The target is the crossover junction endodeoxyribonuclease RuvC from Hippea.

Target sequence: MLILGVDPGSSITACGFIDPTTKKTDFDFIKFKQKTSQEEKIFGVFEFLDNAIKNFKPNEVVVESPFYSVNIKSAMVLSEIKAAVIIAAKQNNLKVFQYTPRQIKQAICGYGAADKNQVRFVLEKTLNINLKDEPLDVSDALAVALTHIYTKGL

Starting binder: QSEEDLQAFLDAYRQFHRARRRLAEDDDDDDETYRIFRKYKAIFQRLLKELIKEEEEEEKKKKKKQ

In silico complex, binder last:
């Protein structure tokens, strides 16, 4: 069984894969230049996720549900990116689950206000991986996958 | 040793998640399950802080040697 966690972001979108039994992990990300149009980002994220799903064949997709920001434009941009992720998952007939940043921090570190370095440290030690040279988006993607695993008792 | 501290952290973390799941499954107010949850949460969070501090100090020493 393989769980795919996704951190949908407008400049970086990351995937994390975790086998709940072995804790074996894989990860990847796509990064866009600042001048990349929103339409190109939406399609690029869709292609990235569709390829990742077809290559790794996860059983479930788990997405970070970003904090609903006071900035409407930023919220709309992230919602469009998340929609591309959801479409890729549903096209491949996968169930989609969502967790908020607070839910993720609560599950991983035991409290909802944990900082991202604490989250990364727990991931590194519990999964036996090194994320120090990776974007924090990768640790966020792995964190949402691991949150789902612990929450569902997988 | 730091290896022993890491193993203690991982054991406490596993117990924390076991208790966390039990509390969610039965919607019960079992005092013993709550006690176990709080115990292992406190243990792993203390060890987490200590292990992060040790790692930061080791990196600081390596940078001074270079």
């Amino acid at each position: 069984m393989l769980i795919l966690g996704v951190d949908p972001g407008s400049s970086i979108t990351a995937c994390g894969f975790i086998d709940p039994t072995t804790k074996k992990t894989d990860f990847d990300f796509i990064k866009f230049k600042q001048k990349t149009s929103q339409e190109e980002k939406i399609f690029g994220v869709f292609e990235f996720l569709d390829n990742a799903i077809k290559n790794f064949k996860p059983n479930e997709v788990v997405v970070e549900s970003p904090f609903y920001s006071v900035n409407i434009k930023s919220a709309m941009v992230l919602s469009e990116i998340k929609a591309a992720v959801i479409i890729a998952a549903k096209q491949n007939n996968l169930k989609v689950f969502q967790y908020t940043p607070r839910q993720i921090k609560q599950a991983i570190c035991g409290y909802g206000a944990a900082d991202k370095n604490q989250v990364r440290f727990v991931l590194e030690k519990t999964l036996n991986i090194n994320l120090k040279d990776e974007p924090l988006d990768v640790s966020d993607a792995l964190a949402v996958a691991l949150t789902h695993i612990y929450t569902k008792g997988l | 040793q730091s290896e022993e501290d890491l193993q203690a952290f991982l054991d406490a973390y596993r117990q924390f998640h076991r208790a966390r799941r039990r509390l969610a499954e039965d919607d019960d107010d079992d005092d013993e399950t709550y006690r176990i949850f709080r115990k292992y949460k406190a243990i792993f969070q203390r060890l987490l802080k200590e292990l992060i501090k040790e790692e930061e100090e080791e990196e600081k020493k390596k940078k001074k040697k270079q």

Every structure and outcome here is a computed prediction rather than a laboratory measurement.

Round 1 applies p.Leu6Val/p.Ile52Val to the binder, whose Leu6 rests on target Lys125 and Ile52 on target Phe121. Assuming the binder acquires both, the complex is predicted to be far more stable. Val6 keeps its partner, while Val52 adds target Asn117 and Gln118. Contacts shift elsewhere too, so the smaller side chains may let the helices reseat. This variant becomes the baseline.

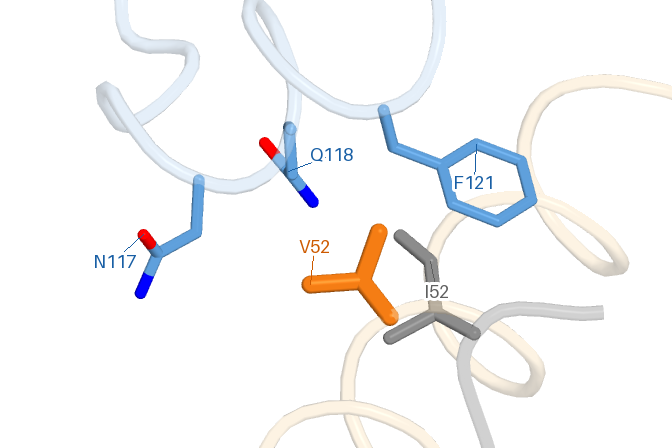
The p.Ile52Val site with target Asn117, Gln118 and Phe121 (old side chain gray, new orange, target blue). In every panel, a dashed line is a polar contact in that particular model; only those that persist from model to model count as bonds in the text.

Round 2 tries p.Tyr13His/p.His17Gln/p.Gln45Met. Tyr13 hydrogen-bonds to target Ile108 and Tyr150, His17 touches that tyrosine, and Gln45 bonds to the target backbone at Cys109 and Gly110. With these in place, predicted binding rises, giving a new baseline. His13 retains contact with target Thr126 and Tyr150, Gln17 bonds to the target's Ala107 backbone, and Met45 lies against target Gly110 and Tyr111. Any of the three could contribute.

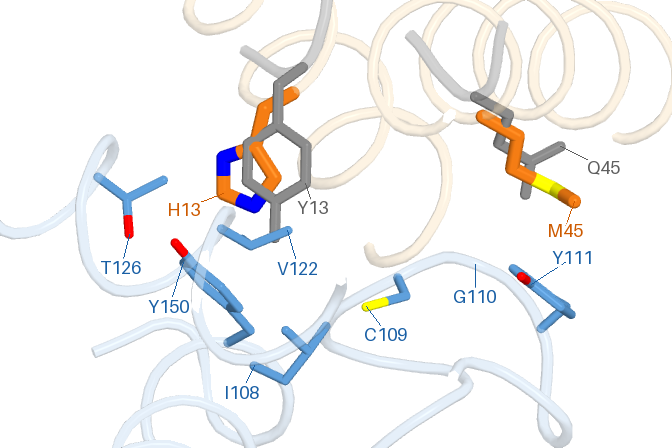
The p.Tyr13His/p.Gln45Met sites with target Gly110, Tyr111, Thr126 and Tyr150.

Round 3 makes p.Gln1Leu/p.Phe44Trp, where Gln1 touches target Phe121 and Phe44 meets target Ile108 and Cys109. Bearing these substitutions, the binder is expected to bind much less strongly, so the baseline stays. Leu1 keeps its contact and Trp44 bonds to the target's Cys109 backbone, but binder Leu48 loses target Gln118. The bulky indole may displace the second helix.

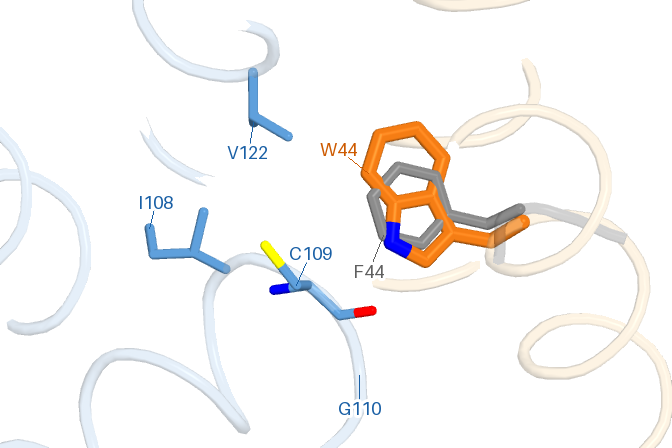
The p.Phe44Trp site with target Ile108, Cys109 and Val122.

Round 4 combines p.Ala24Leu/p.Lys41Arg/p.Phe44His/p.Glu55Met. Ala24 has no steady partner, Lys41 bonds to target Gly110, Phe44 meets target Ile108 and Cys109, and Glu55 pairs with target Lys132 near the like-charged Glu124. This variant's modelled grip is tighter, and it becomes the baseline. Leu24 reaches target Thr151, Arg41 leans on target Gly110, His44 bonds to the target's Cys109 backbone, and Met55 only grazes the surface. A compact hydrogen-bonding ring and reduced repulsion may both help.

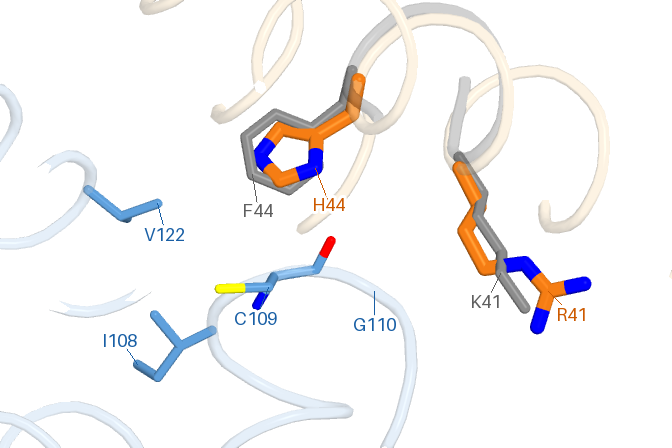
The p.Lys41Arg/p.Phe44His sites with target Ile108, Cys109 and Gly110.

Round 5 tests p.His13Phe/p.Thr33Ile/p.His44Phe. His13 hydrogen-bonds to target Tyr150 and His44 to target Cys109, while Thr33 lacks a steady contact. Introduced into this binder, the set is a large predicted setback and is dropped. No reliable binding position emerges, perhaps because phenylalanine can form neither bond, although earlier baselines tolerate Phe44.

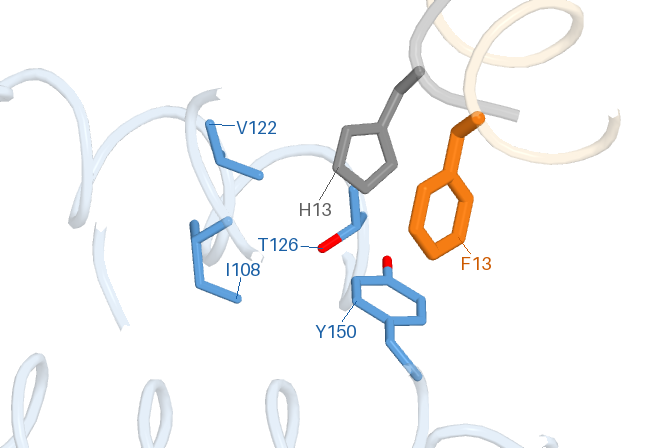
The p.His13Phe site, overlaid on the baseline's pose, with target Thr126 and Tyr150.

Round 6, p.His13Phe/p.His44Tyr/p.Met55Trp, replaces the same histidines and a methionine that brushes target Asn117, Arg120 and Phe121. Assuming the binder acquires these, the computed complex is far less stable, and the baseline holds. The binder's placement is uncertain; tyrosine's hydroxyl may sit too far out to replace histidine's bond.

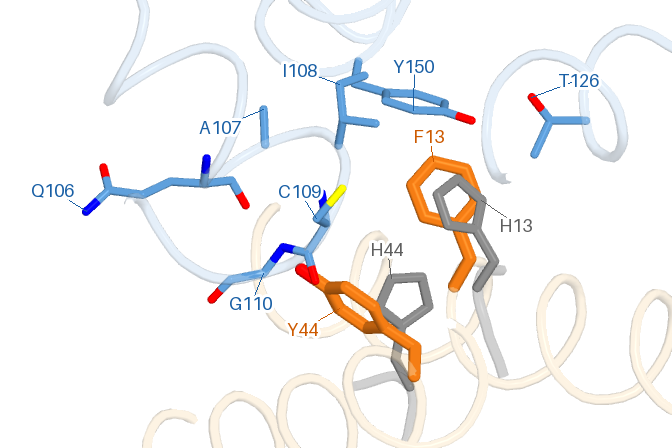
The p.His13Phe/p.His44Tyr sites, overlaid on the baseline's pose, with target Cys109 and Tyr150.

Round 7 brings p.Phe16Tyr/p.Arg20Tyr/p.Met45Gln/p.Leu48Met. Phe16 and Met45 touch the target's Gly110 loop, Arg20 bonds to target Thr151, and Leu48 sits among target Cys109, Gln118, Phe121 and Val122. With these in place, predicted binding falls sharply, and none is kept. Tyr16 gains bonds to target Gln106 and Met48 retains leucine's partners, but Tyr20 loses target Thr151 and Gln45 loses target Gly110. Those losses may outweigh the new bonds.

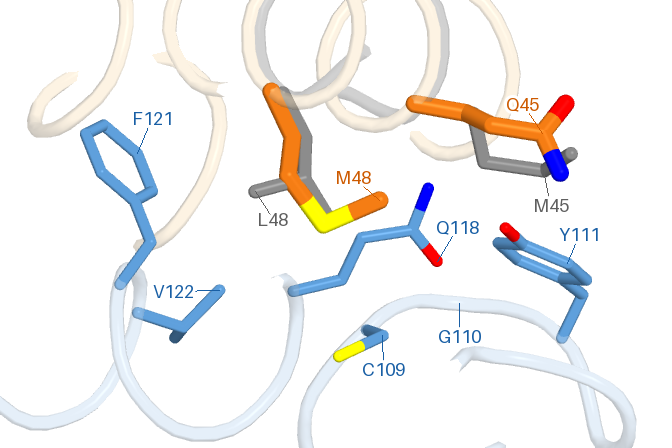
The p.Met45Gln/p.Leu48Met sites with target Cys109, Tyr111, Phe121 and Val122.

Round 8 is p.Leu10Val/p.Arg21Lys/p.Arg41Lys/p.Leu48Val. Leu10 covers target Lys125 and Thr126, Arg21 skims target Tyr150 and Gly153, Arg41 meets target Gly110, and Leu48 sits as before. Bearing these substitutions, the binder is predicted to bind far less strongly, leaving the baseline unchanged. Both lysines and Val10 make only faint contact, and Val48 loses target Cys109 and Phe121. Valine is probably too short at these sites.

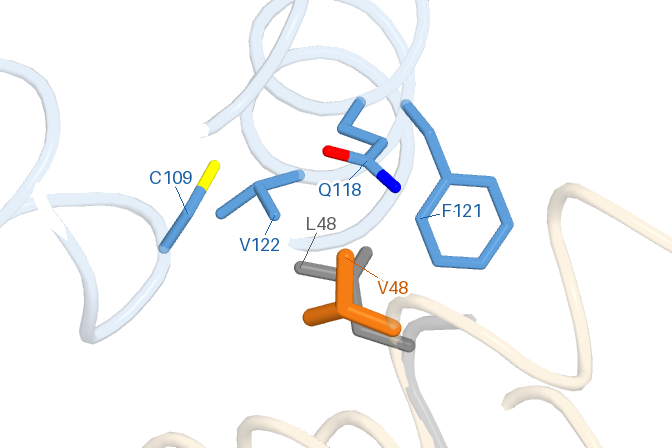
The p.Leu48Val site with target Cys109, Gln118, Phe121 and Val122.

Round 9, p.His13Phe/p.His44Tyr/p.Lys49Pro, alters both hydrogen-bonding histidines and Lys49, which lies on target Tyr111. The variant's predicted grip is much looser, and it is set aside. No dependable arrangement is found. Beyond the loss of the histidines, proline may disrupt the second helix.

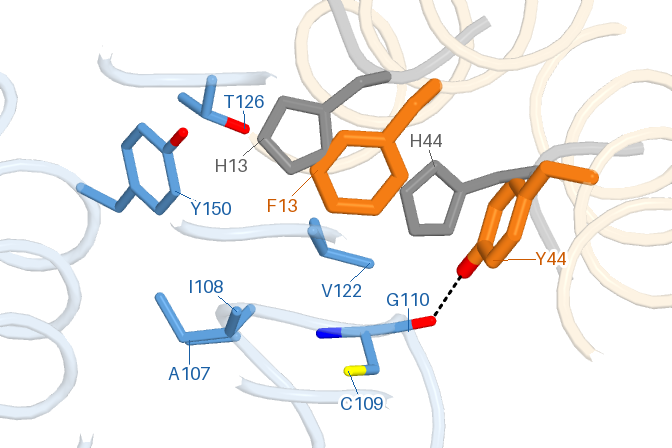
The p.His13Phe/p.His44Tyr sites with target Cys109, Thr126 and Tyr150.

Round 10 applies p.Gln1Met/p.Arg21Leu/p.Glu56Leu. Gln1 touches target Phe121, Arg21 skims target Tyr150 and Gly153, and Glu56 bonds to target Asn117 near the acidic Asp115. Introduced together, these are a predicted improvement and form the new baseline. Met1, Leu21 and Leu56 rest on target Phe121, Gly153 and Asn117 respectively, and binder Met55 settles against target Arg120 and Phe121. Trading repulsion for nonpolar contact plausibly helps.

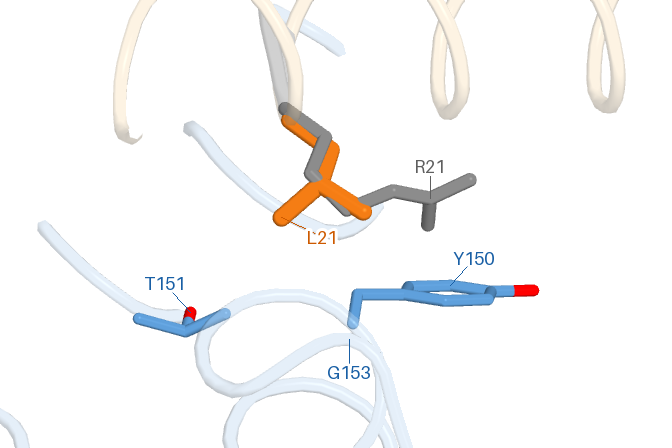
The p.Arg21Leu site with target Tyr150, Thr151 and Gly153.

Round 11 tries p.Ala8Tyr/p.Leu23Tyr/p.Lys49Ala, where only Lys49 has a steady partner, target Tyr111. Assuming the binder acquires these, the modelled complex is about as stable as before, so the baseline stands. Neither new tyrosine engages, and Ala49 just brushes target Gln118, suggesting that the lysine's contact is dispensable.

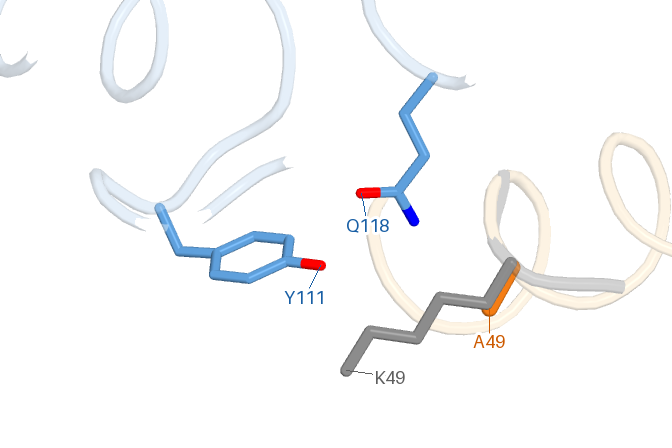
The p.Lys49Ala site with target Tyr111 and Gln118.

Round 12 makes p.Leu21Asn/p.Leu24Asn/p.His44Trp, at residues contacting target Gly153, Thr151 and Cys109 respectively. With these in place, predicted binding falls steeply, and the variant is discarded. Its contacts cannot be assigned reliably, but lost nonpolar surface and a crowding tryptophan are possible causes.

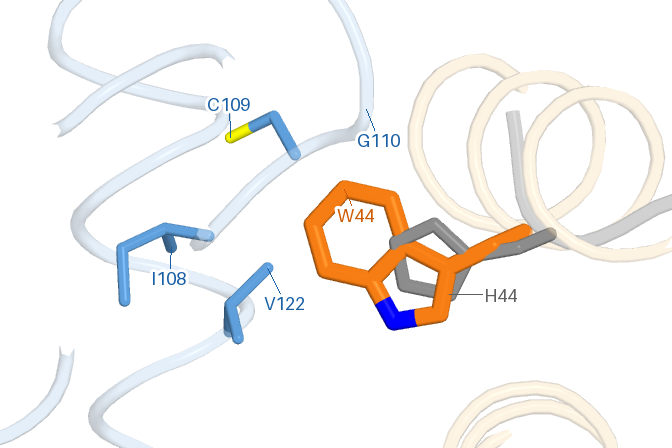
The p.His44Trp site, overlaid on the baseline's pose, with target Ile108, Cys109 and Gly110.

Round 13 tests p.Glu25Arg/p.Glu58Asp/p.Lys62Glu. Neither glutamate has a steady contact, and Lys62 grazes target Lys132. Bearing these substitutions, the binder has roughly unchanged predicted strength, and the baseline remains. Arg25 skims target Lys152 and Gly153, while Glu62 forms a salt bridge with target Lys132. Such peripheral charge pairs may add little because water competes for them.

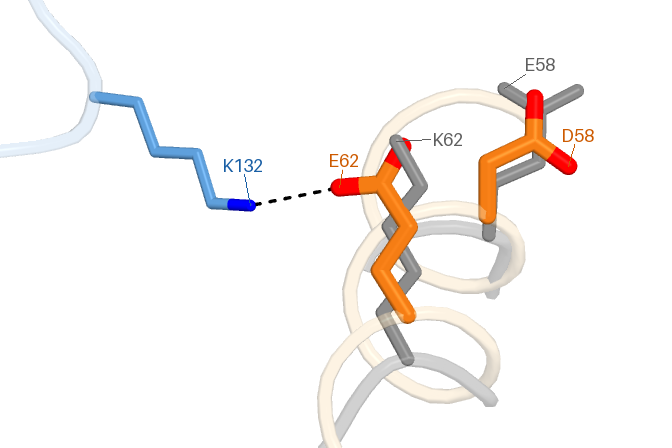
The p.Glu58Asp/p.Lys62Glu sites with target Lys132.

Round 14, p.Arg14Glu/p.Asp31Pro/p.Lys61Arg, changes residues without lasting target contact. The variant's computed grip is not appreciably tighter or looser, and it is not adopted. The replacements also stay clear of the target, which likely explains the result.

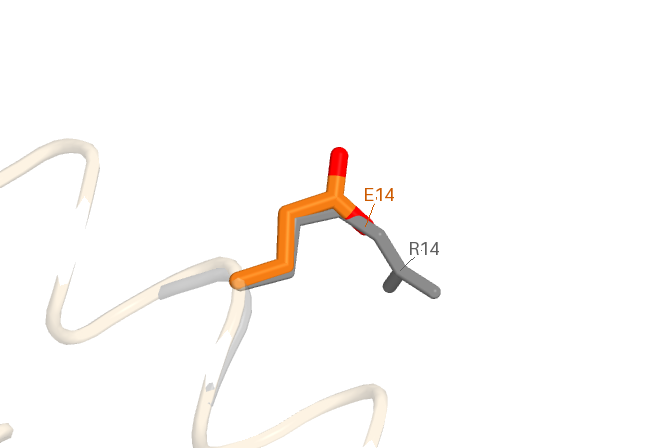
The p.Arg14Glu site, with no target residue near enough to draw.

Round 15 combines p.Gln17Val/p.Leu48Phe/p.Leu51Val. Gln17 bonds to the target's Ala107 backbone, and both leucines touch target Phe121. Introduced into this binder, the set is a major predicted setback and is dropped. The binder cannot be placed with confidence. Val17 has no side-chain group for that bond, and Phe48 may overfill its site.

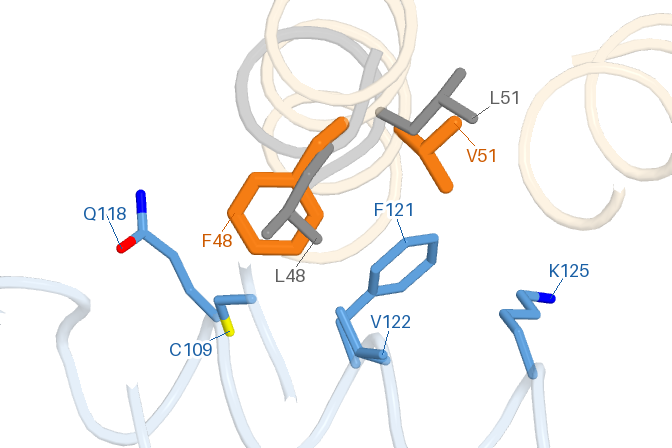
The p.Leu48Phe/p.Leu51Val sites with target Cys109, Phe121 and Val122.

Round 16 applies p.Phe16Tyr/p.Arg41His/p.Glu59Met. Phe16 and Arg41 lean on target Gly110, and Glu59 forms a salt bridge with target Arg120. Assuming the binder acquires these, the complex is expected to be less stable, so the baseline holds. Tyr16 and His41 gain bonds to the target backbone, but Met59 disengages and binder His44 loses its bond to target Cys109. The exchange seems to cost more than it returns.

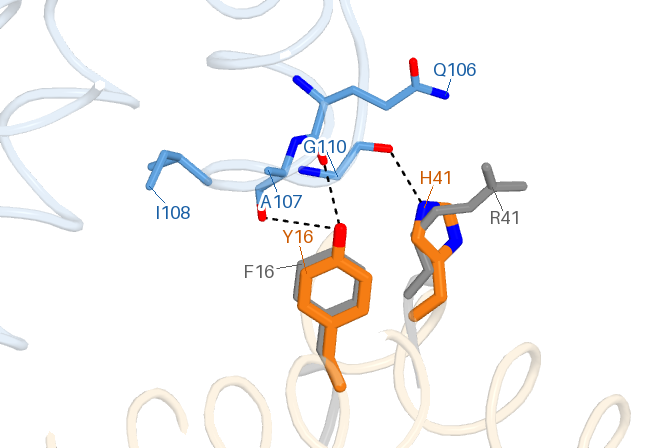
The p.Phe16Tyr/p.Arg41His sites with target Gln106, Ala107 and Gly110.

The best design is the round 10 baseline, which also carries the substitutions of rounds 1, 2 and 4. Its interface is confidently modelled, and it is predicted to bind far better than the start.

Final binder: MSEEDVQAFLDAHRQFQRARLRLLEDDDDDDETYRIFRKYRAIHMRLLKELVKEMLEEEKKKKKKQ

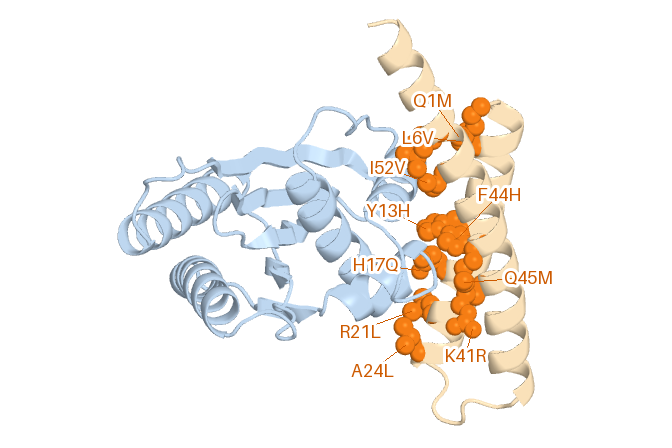
The final complex, with the target pale blue, the binder pale orange and changed side chains as orange spheres.

The predictions favor nonpolar side chains of fitting size along the target helix bearing Phe121, Val122 and Lys125. Binder Leu48 is central, supported by Phe9, Leu10, Leu51, Met55 and Leu56. Valine appears to suit binder positions 6 and 52, whereas the variant shortening 10 and 48 fares poorly.

They also favor compact polar residues where the target offers hydrogen bonds: binder His13 at target Tyr150, and binder Gln17 and His44 at the target backbone of Ala107 and Cys109. Around these, binder Phe16 and Met45 cover the target's Gly110 loop, binder Arg20, Leu21 and Leu24 meet its C-terminal end, and binder Glu59 pairs with target Arg120.

They disfavor replacing both histidines, changing Leu48, or placing tryptophan at 44 or tyrosine at 16, and possibly acidic residues beside target Asp115 and Glu124. Peripheral charge changes offer little. Because every round combines substitutions, each of these preferences remains an inference.